# Shaping a minibinder against an amidotransferase

## The starting interface

We began with a minibinder of 64 residues that laid a short strand, a long loop and a helix against its target. That target was the amidotransferase component of anthranilate synthase / para-aminobenzoate synthase, from the FCB group of bacteria. Every structure and binding outcome here was predicted by computer, and none was measured.

The starting design: NKEKVKEFKKIVKEILKKNNIEIEFEVDPGLGLLQFPGPPDEEPKFLPDEVYKEIREKREEVLK

The target: MKILVLDNYDSFTYNLVYIVRELGYGKHMDIYRNDKIRLEDVAGYDKILLSPGPGVPEDAGIMPALLKQYGSEKDILGVCLGHQAIGEAYGSGLINLTEVVHGVASKIKVKEDLLFKGLPESFTVGRYHSWVIDESTLPSELEVIAKTPDGQIMAVRHVAHRVRGVQFHPESILTEHGVAMMQNWLGS

The two are predicted to dock like this:
């Protein structure tokens, strides 16, 4: 099994990478910035982790094209910016929040999914973002699998393909069960 | 908690110094994550796994 971490120039990426290493997948992982790997070279990977990052998905190197070309055949987890890119890749819009979520703990309620295997149906996650997926534009290909109590989408999955996104940061001290979620994805 | 974040930053500095690692870092006070500021055109610097593991353990002890 080969894992690509597509690094979107995220100052937090190291924290996710160290979780992957701690779980024993370090030898299976290559890390490339989103403009330092060719789209055709992605074909050699089985799992793809799309990192957080600044800005919007359309400016994140090969990430939009990667989702379009490989979303039907690769096992993909998108975090924060990567989650937003998954939304856009399948036709969702993004909403800019009037107040930036800046290191905020939020309770979420989750649905049954491999990502949440063995976890409670509700737990706390750490958030750091100014955009969310616009539920009113969510295509039939995507399904909401986690929300805040006030209805903000915190995770999605593709109904047919192994493509998942989380808006929150599994690597944060504020996120309960972050390592367990990463292990659930990596071991699937 | 600002005091806990300051304490954690001090511990990280001590761990890095003990391992002869000179790297600039910040700690995001909300997420409790290490940040390594630097020019975007430079490759990321990774700490040795055992150093990062020690930092994560101290983060859990101090910030949680």
């Amino acid at each position: 099994m080969k894992i690509l971490v597509l690094d979107n120039y995220d100052s937090f990426t190291y924290n996710l990478v160290y979780i992957v290493r701690e779980l024993g997948y370090g030898k299976h992982m290559d890390i490339y910035r989103n403009d330092k790997i060719r789209l055709e070279d992605v074909a050699g990977y089985d799992k793809i982790l799309l990192s957080p990052g600044p800005g919007v998905p359309e400016d994140a190197g090969i990430m939009p094209a990667l989702l379009k070309q490989y979303g039907s055949e690769k096992d993909i987890l998108g975090v924060c910016l990567g989650h937003q890119a998954i939304g856009e890749a399948y036709g969702s819009g993004l909403i800019n929040l009037t107040e930036v979520v800046h290191g905020v703990a939020s309770k979420i309620k989750v649905k049954e999914d491999l990502l949440f295997k063995g976890l409670p149906e509700s737990f706390t996650v750490g958030r750091y973002h100014s955009w969310v997926i616009d539920e009113s534009t969510l295509p039939s290909e995507l399904e909401v699998i986690a929300k805040t109590p006030d209805g903000q989408i915190m995770a999605v999955r593709h109904v047919a393909h192994r493509v998942r996104g989380v808006q929150f940061h599994p690597e944060s001290i504020l996120t309960e069960h972050g390592v367990a979620m990463m292990q659930n994805w990596l071991g699937s | 908690n600002k005091e806990k974040v300051k304490e954690f930053k001090k511990i990280v500095k001590e761990i890095l110094k003990k391992n002869n690692i000179e790297i600039e870092f910040e700690v995001d006070p909300g997420l409790g994550l290490l940040q390594f500021p630097g020019p975007p055109d430079e490759e990321p610097k990774f700490l040795p796994d055992e150093v990062y593991k020690e930092i994560r353990e101290k983060r859990e002890e101090v910030l949680k």

On the binder's second strand, Leu31 and Leu33 lay against the target's Phe12 and Ser172, with Leu31 also reaching Tyr128. The long loop ran past target Arg33 and set its Phe46 among the target's Tyr14, Val17, Tyr18 and Ile31. From the binder's second helix, Asp49 and Arg56 formed salt bridges with target Arg21 and Glu22.

In each round, a script made changes to the best design so far, which I will call the template.

## The strand, its flanking loops and the helix

Round 1 brought Leu33Phe/Arg59Gln. Leu33 had rested on the target's Phe12, Asn15, Glu171 and Ser172, while Arg59 had touched target Ile173 and hydrogen-bonded to the backbone of Glu171.

By the model, this design was more likely to bind, and it became the template. Phe33 traded the leucine's packing for a backbone hydrogen bond to target Asn15, and Gln59 kept only the Ile173 contact. Meanwhile, binder Gln35 picked up the target's Ser11, Tyr14 and Tyr18. The benefit may have come from that resettling of the strand, though neither change could be credited alone.

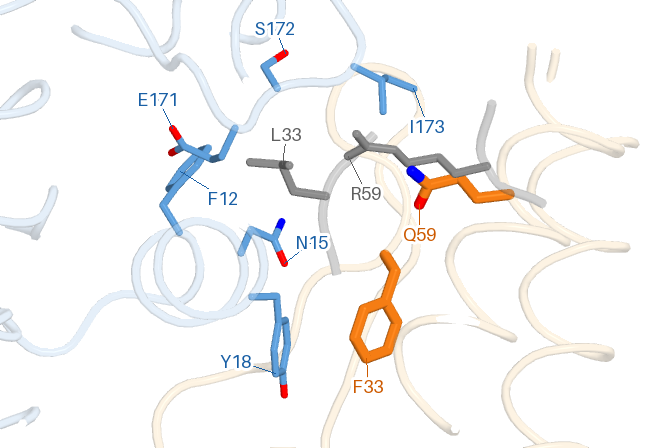
Leu33Phe/Arg59Gln, with old side chains in gray, new ones in orange, and target residues including Phe12, Asn15 and Ile173 in blue. Only one of the repeated predictions is pictured each time, with dashes for its possible hydrogen bonds; the discussion ignores those that don't recur across predictions.

Round 2 tried Phe36Asp, at a loop position that only grazed the target's Ser11 and Tyr14. The modelled likelihood of binding stayed about the same, and the template was kept. Aspartate brushed the same residues, suggesting that the ring had contributed little.

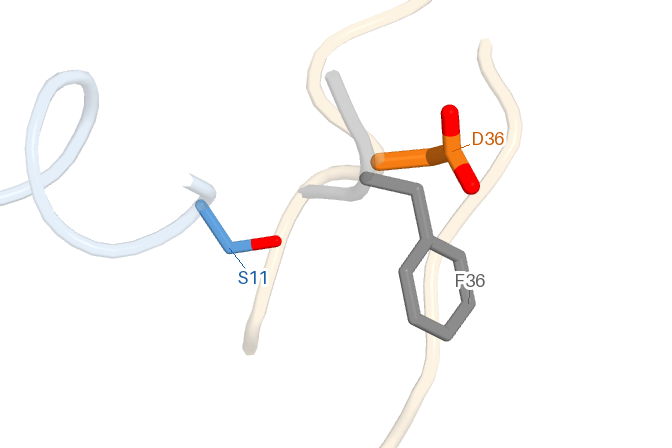
Phe36Asp beside target Ser11.

In round 3 came Gly30Val/Lys64Leu. The backbone of Gly30, just ahead of the strand, had hydrogen-bonded to target Tyr128 and Ser172, and the terminal Lys64 had hardly reached target Ile173.

The pair left the design less likely to bind, by the model, and was dropped. Val30 met the target's His102 and Gly103, and Leu64 settled on Ile173, but the binder shifted and its Gln35 lost target Ser11 and Tyr14. Valine branches right beside the backbone and may have fitted this loop poorly, although its effect was not isolated.

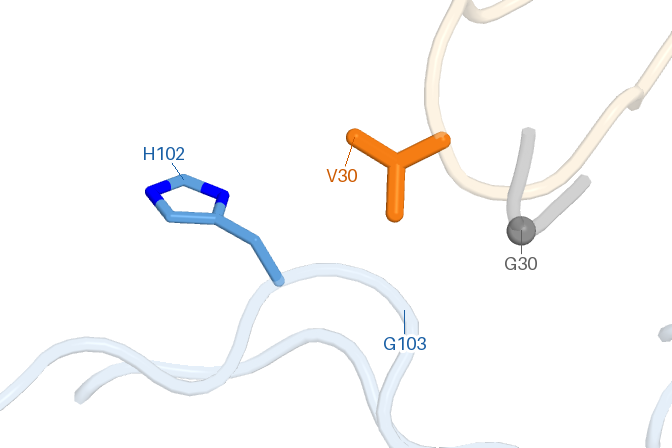
Gly30Val near target His102 and Gly103, with the old binder laid onto the new pose.

Round 4, Phe46Tyr, added a hydroxyl to the ring lying among the target's Tyr14, Val17, Tyr18 and Ile31. The model judged the result less likely to bind, so phenylalanine stayed. Tyr46 no longer leaned on target Tyr18, and the binder's Gln35 lost its hydrogen bond to that residue, as Leu47 lost its packing there. In this template, accommodating the hydroxyl seemed to disturb the cluster around Tyr18.

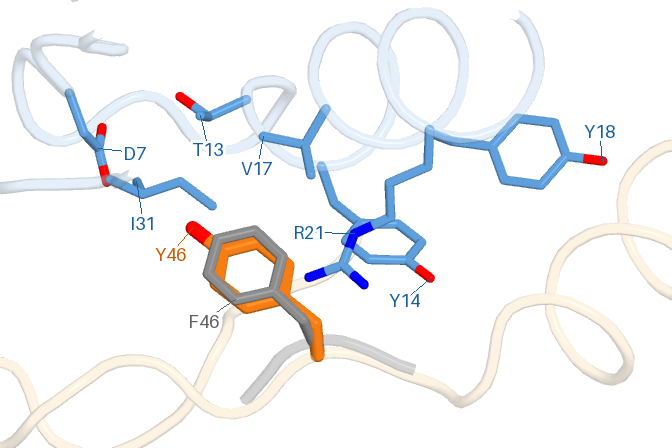
Phe46Tyr among target Tyr14, Val17, Tyr18 and Ile31.

Round 5 turned to Gln35His. The glutamine had lain against target Tyr14 and Tyr18, hydrogen-bonding to Tyr18 through its side chain and to Ser11 through its backbone. Binding became less likely, by the model, and the change was discarded. Histidine only skimmed Ser11 and Tyr18. Its shorter, stiffer side chain probably could not put a polar group where glutamine had placed its amide.

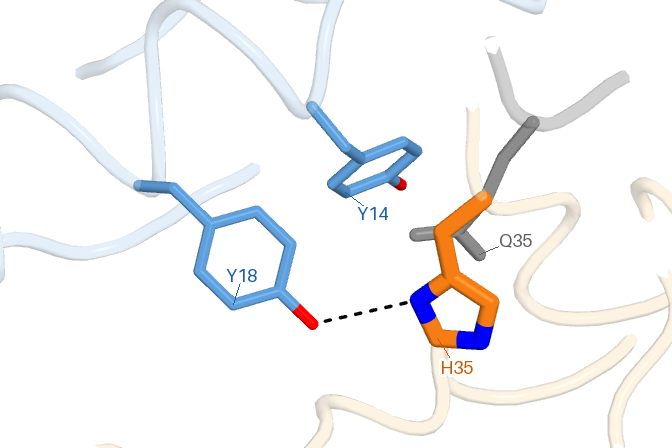
Gln35His with target Tyr14 and Tyr18.

## The middle of the strand

Round 6 introduced a charge with Phe33Asp, where the phenylalanine had offered a backbone hydrogen bond to target Asn15. The design came out about as likely to bind in the model, and the template stood.

Asp33 nestled against the target's Phe12, Tyr128 and Ser172, hydrogen-bonding to the latter two and to the backbone of Ile173. But the binder moved, and its Gln35 again let go of target Ser11 and Tyr14. Gains in one place apparently cancelled losses in another.

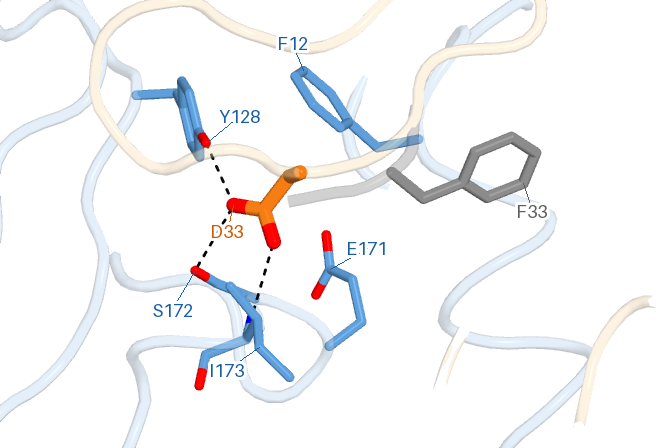
Phe33Asp near target Phe12, Tyr128, Ser172 and Ile173, with the old binder laid onto the new pose.

Round 7 replaced the same residue, with its backbone bond to target Asn15, through Phe33Tyr. This design was far less likely to bind, by the model, and was set aside. Tyr33 lay on target Ile173 in a shifted pose, and binder Gln35 lost its Tyr18 hydrogen bond along with the target's Ser11 and Tyr14. That wider loss may have mattered, but the contacts did not fully explain why one hydroxyl cost so much when aspartate was tolerated.

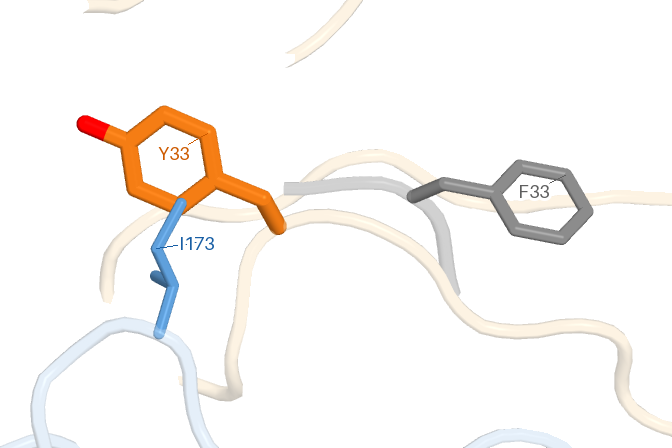
Phe33Tyr beside target Ile173, with the old binder laid onto the new pose.

Round 8 combined neighbours in Leu34Pro/Gln35Met. Leu34 had touched target Ser11, and Gln35 had spanned the target's Ser11, Tyr14 and Tyr18. The model made binding less likely, and neither change was kept.

Pro34 met target Phe12, while Met35 held Ser11 and Tyr14 but not Tyr18. Binder Phe33 also lost its bond to target Asn15. Methionine lacks glutamine's amide, and proline restricts a strand's backbone, so either could have been responsible.

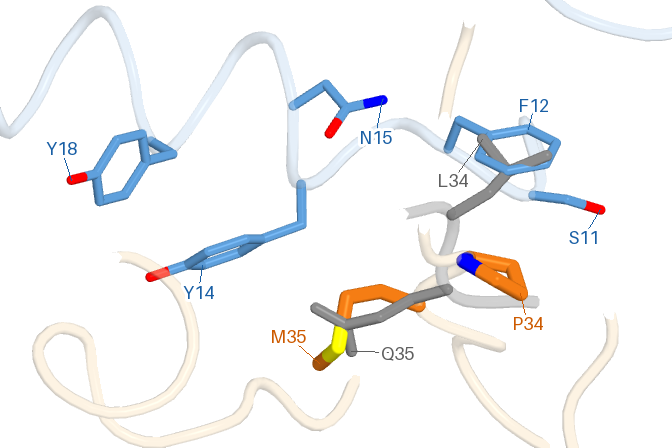
Leu34Pro/Gln35Met with target Ser11, Phe12, Tyr14, Asn15 and Tyr18.

## The loops on either side

Round 9 paired Gly30Ile/Pro44Val. Gly30 had made its backbone bonds to target Tyr128 and Ser172, and Pro44 had rested on target Tyr14 and Arg33.

By the model, the variant was far less likely to bind, and it went no further. It could not be placed on the target with any certainty, so there were no new contacts to read. Isoleucine branches beside the backbone as valine does, and removing a proline can loosen a loop, but both explanations remained guesses.

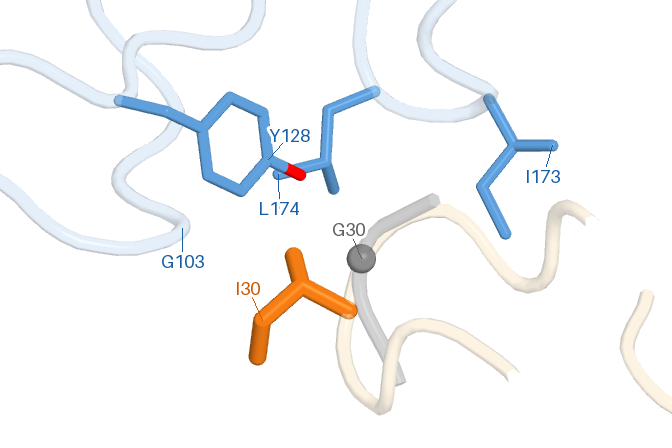
Gly30Ile near target Gly103, Tyr128, Ile173 and Leu174, with the variant laid onto the earlier design's pose.

In round 10, Pro37Leu replaced a loop residue that sat against target Tyr9. The modelled chance of binding fell, and proline was retained. Leucine found no lasting contact, while the binder's Glu42 and Pro44 lost target Arg33 and its Gln35 lost the bond to target Ser11. Perhaps proline had helped to shape the loop, and leucine offered nothing in exchange.

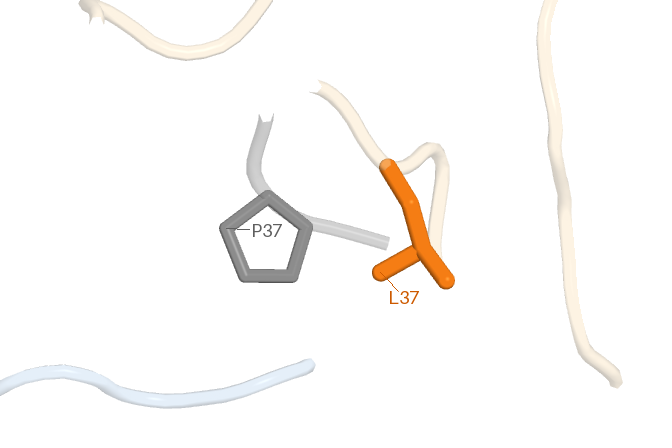
Pro37Leu, with the old binder laid onto the new pose and no target residue near enough to draw.

Round 11 made the change Pro29Met, at a position in only glancing contact with target Ile173. The design was less likely to bind, according to the model, and the template remained. Methionine touched Ile173 just as faintly, yet contacts rearranged elsewhere, with binder Gln35 losing target Ser11 and Tyr14. This proline probably served indirectly, by setting up the strand that followed.

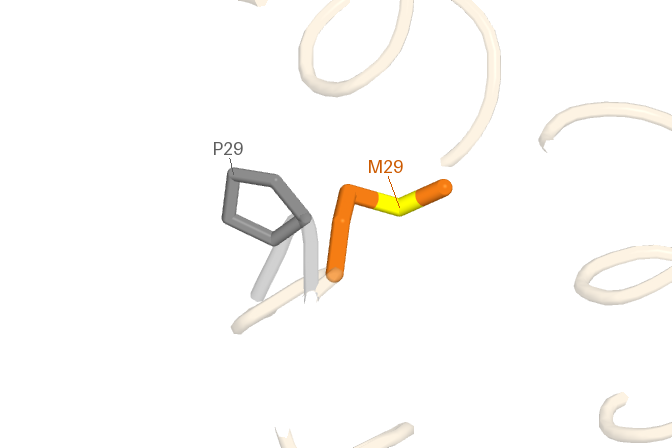
Pro29Met, with no target residue near enough to draw.

## The helix over target Tyr18

Round 12 tried Tyr52Ile, in a helix residue that leaned on target Tyr18. The model found this design more likely to bind, and it became the template.

Isoleucine kept the Tyr18 contact. In the binder's loop, Gly38 gained a backbone bond to target Arg33, while Pro44 lost Arg33 and Lys45 lost its bond to target Tyr14. A smaller hydrophobic side chain may have fitted more comfortably, though these exchanges gave no clear explanation.

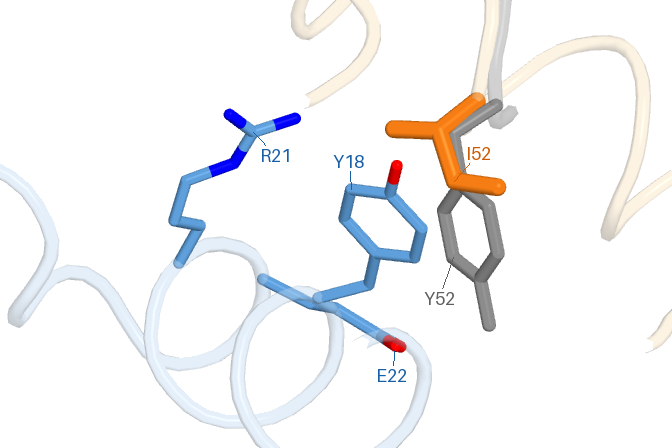
Tyr52Ile with target Tyr18, Arg21 and Glu22.

## The patch around target Phe12 and Tyr128

Round 13 returned to the strand with Leu31Met. In the template, the leucine lay against target Phe12 and Tyr128. Binding was now far more likely, by the model, and this design took over as the template.

Met31 kept both aromatic partners, reached the target's Asn15, His169, Glu171 and Ser172, and made a backbone bond to Tyr128. Nearby, binder Asp28 gained a hydrogen bond to target Tyr128, and binder Gly30 paired its backbone with that of target Ile173. Methionine is longer and more flexible than leucine, which probably let it thread further into this patch and seat the adjoining backbone.

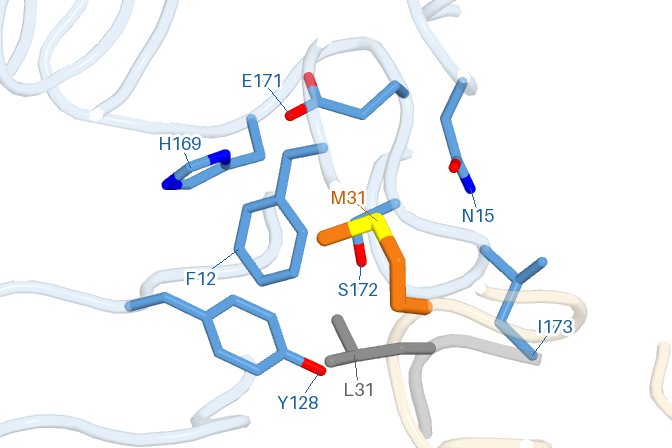
Leu31Met among target Phe12, Asn15, Tyr128, His169, Glu171 and Ser172.

Next door, round 14 brought Gly32Asp, where glycine had scarcely met target Ile173. That made the design less likely to bind in the model, so glycine stayed. Asp32 hydrogen-bonded to the target's Tyr128, Ser172 and Ile173 backbone. However, binder Gly30 lost its own bonds to Ser172 and Ile173, and Met31 came off target Phe12. The aspartate appeared to compete for partners that its neighbours already used well.

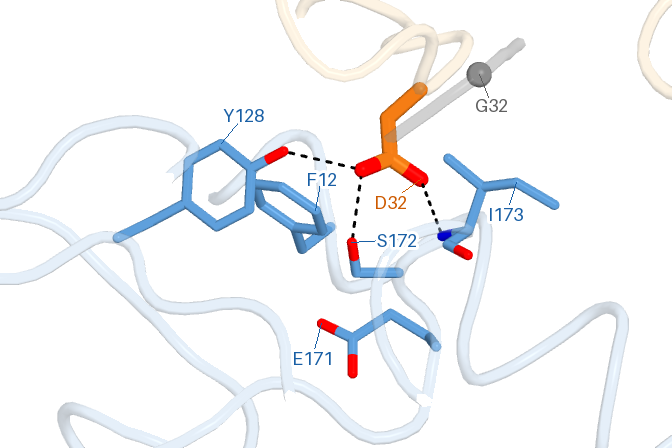
Gly32Asp with target Phe12, Tyr128, Ser172 and Ile173.

## The charged edge and the loops

Round 15 was Arg56Lys, at the helix's salt bridge to target Glu22. The model saw binding as about equally likely, and the template kept arginine. Lysine made the same bridge, suggesting that either positive side chain would serve.

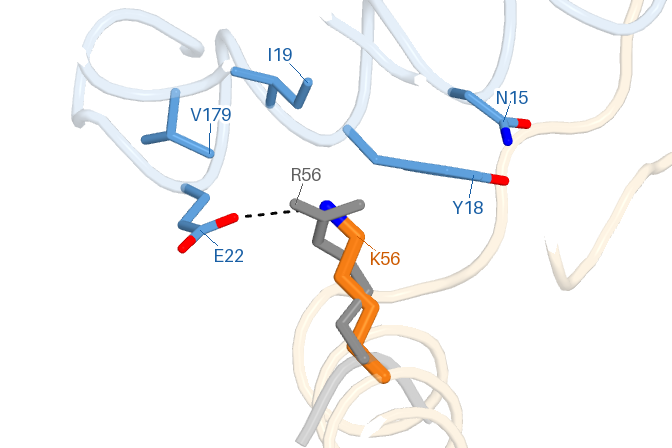
Arg56Lys near target Tyr18, Ile19 and Glu22.

Round 16 put Phe36Asp/Phe46Tyr into the current template. Phe36 had brushed target Ser11 and Tyr14, and Phe46 had sat among the target's Tyr14, Val17, Tyr18 and Ile31. The predicted likelihood of binding hardly moved, and the pair was not adopted.

Asp36 remained peripheral, and this time Tyr46 kept all of the ring's partners, including Tyr18. The cost of tyrosine in round 4 therefore seemed to depend on its surroundings.

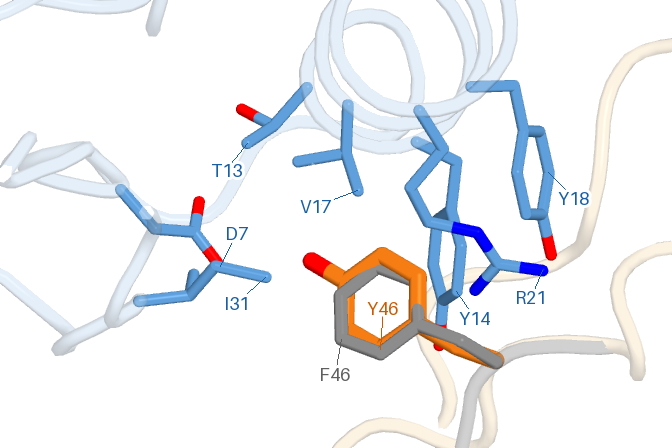
Phe46Tyr with target Tyr14, Val17, Tyr18 and Ile31.

Round 17 enlarged two loop residues through Gly30Leu/Pro37Tyr. Gly30 had made backbone bonds to target Ser172 and Ile173, and Pro37 now rested on target Ser11. By the model, the result was about as likely to bind as the template, which stayed in place.

Leu30 preserved those bonds and added the target's Gly103, Tyr128 and Leu174. Tyr37 spread over the target's Tyr9, Asp10, Ser11 and Tyr14, hydrogen-bonding to Asp7 and Arg33. Position 30 could evidently hold a side chain, perhaps because leucine branches further from the backbone. The contacts did not explain why so much added surface brought no gain.

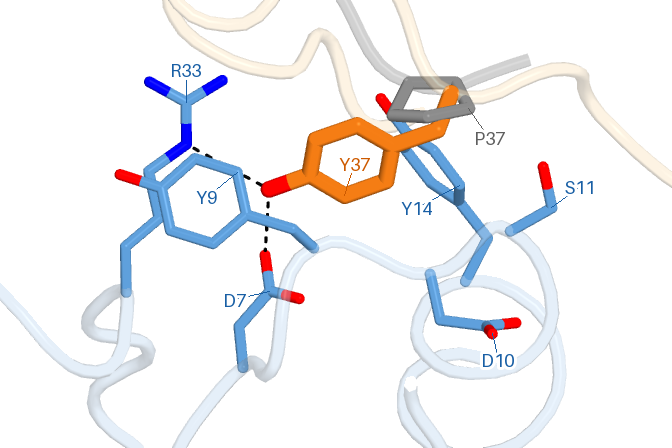
Pro37Tyr among target Asp7, Tyr9, Asp10, Ser11, Tyr14 and Arg33.

Round 18 joined Phe46Tyr/Arg56Lys, altering the ring beside target Tyr14 and Tyr18 and the bridge to target Glu22. The model rated binding neither clearly more nor less likely, and the template was unchanged. Tyr46 held the same hydrophobic partners and Lys56 held the bridge, so both probably did much the same work as before.

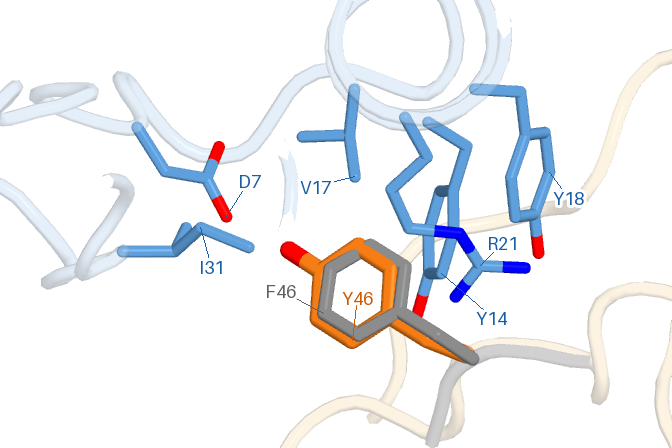
Phe46Tyr beside target Tyr14, Val17, Tyr18, Arg21 and Ile31.

## The whole interface

The best design was the template from round 13, carrying Leu31Met/Leu33Phe/Tyr52Ile/Arg59Gln. By the model, it was far more likely to bind than the starting design, and its interface was predicted with confidence.

Its sequence: NKEKVKEFKKIVKEILKKNNIEIEFEVDPGMGFLQFPGPPDEEPKFLPDEVIKEIREKQEEVLK

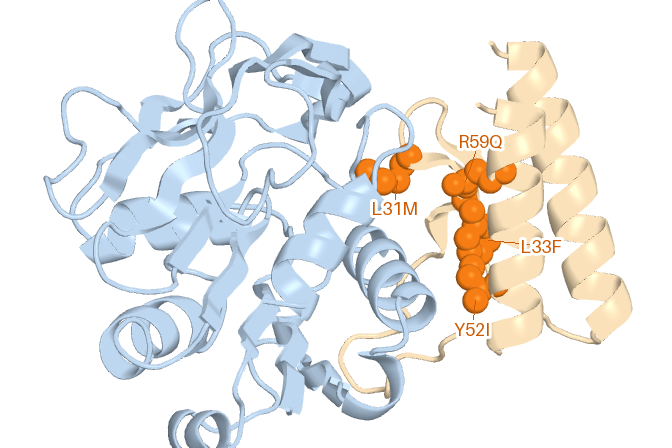
The final complex, with the target in pale blue, the binder in pale orange and the side chains that differ from the start as orange spheres.

So what did this target want from a binder? The predictions favored two hydrophobic anchors. One was a flexible methionine at binder position 31, reaching among the target's Phe12, Tyr128 and His169. The other was an aromatic ring at position 46, against target Tyr14, Val17, Tyr18 and Ile31, where phenylalanine was the safer choice. Around target Tyr18, they also favored a hydrogen-bonding glutamine at binder position 35 and isoleucine over tyrosine at 52. Arginine or lysine at 56 suited target Glu22, while binder Asp49 kept its bridge to target Arg21 without ever being varied.

The predictions also favored preserving the backbone that presented these groups, with binder Pro29 and Gly32 in place and Gly30 and Pro37 as sound defaults. Position 36 was tolerant, and position 33 accepted phenylalanine or aspartate. They argued against tyrosine at 33, aspartate at 32, leucine at 37 and, less certainly, valine or isoleucine at 30. Above all, they gave no reward for extra contacts that came at the expense of the binder's Met31 or Gln35.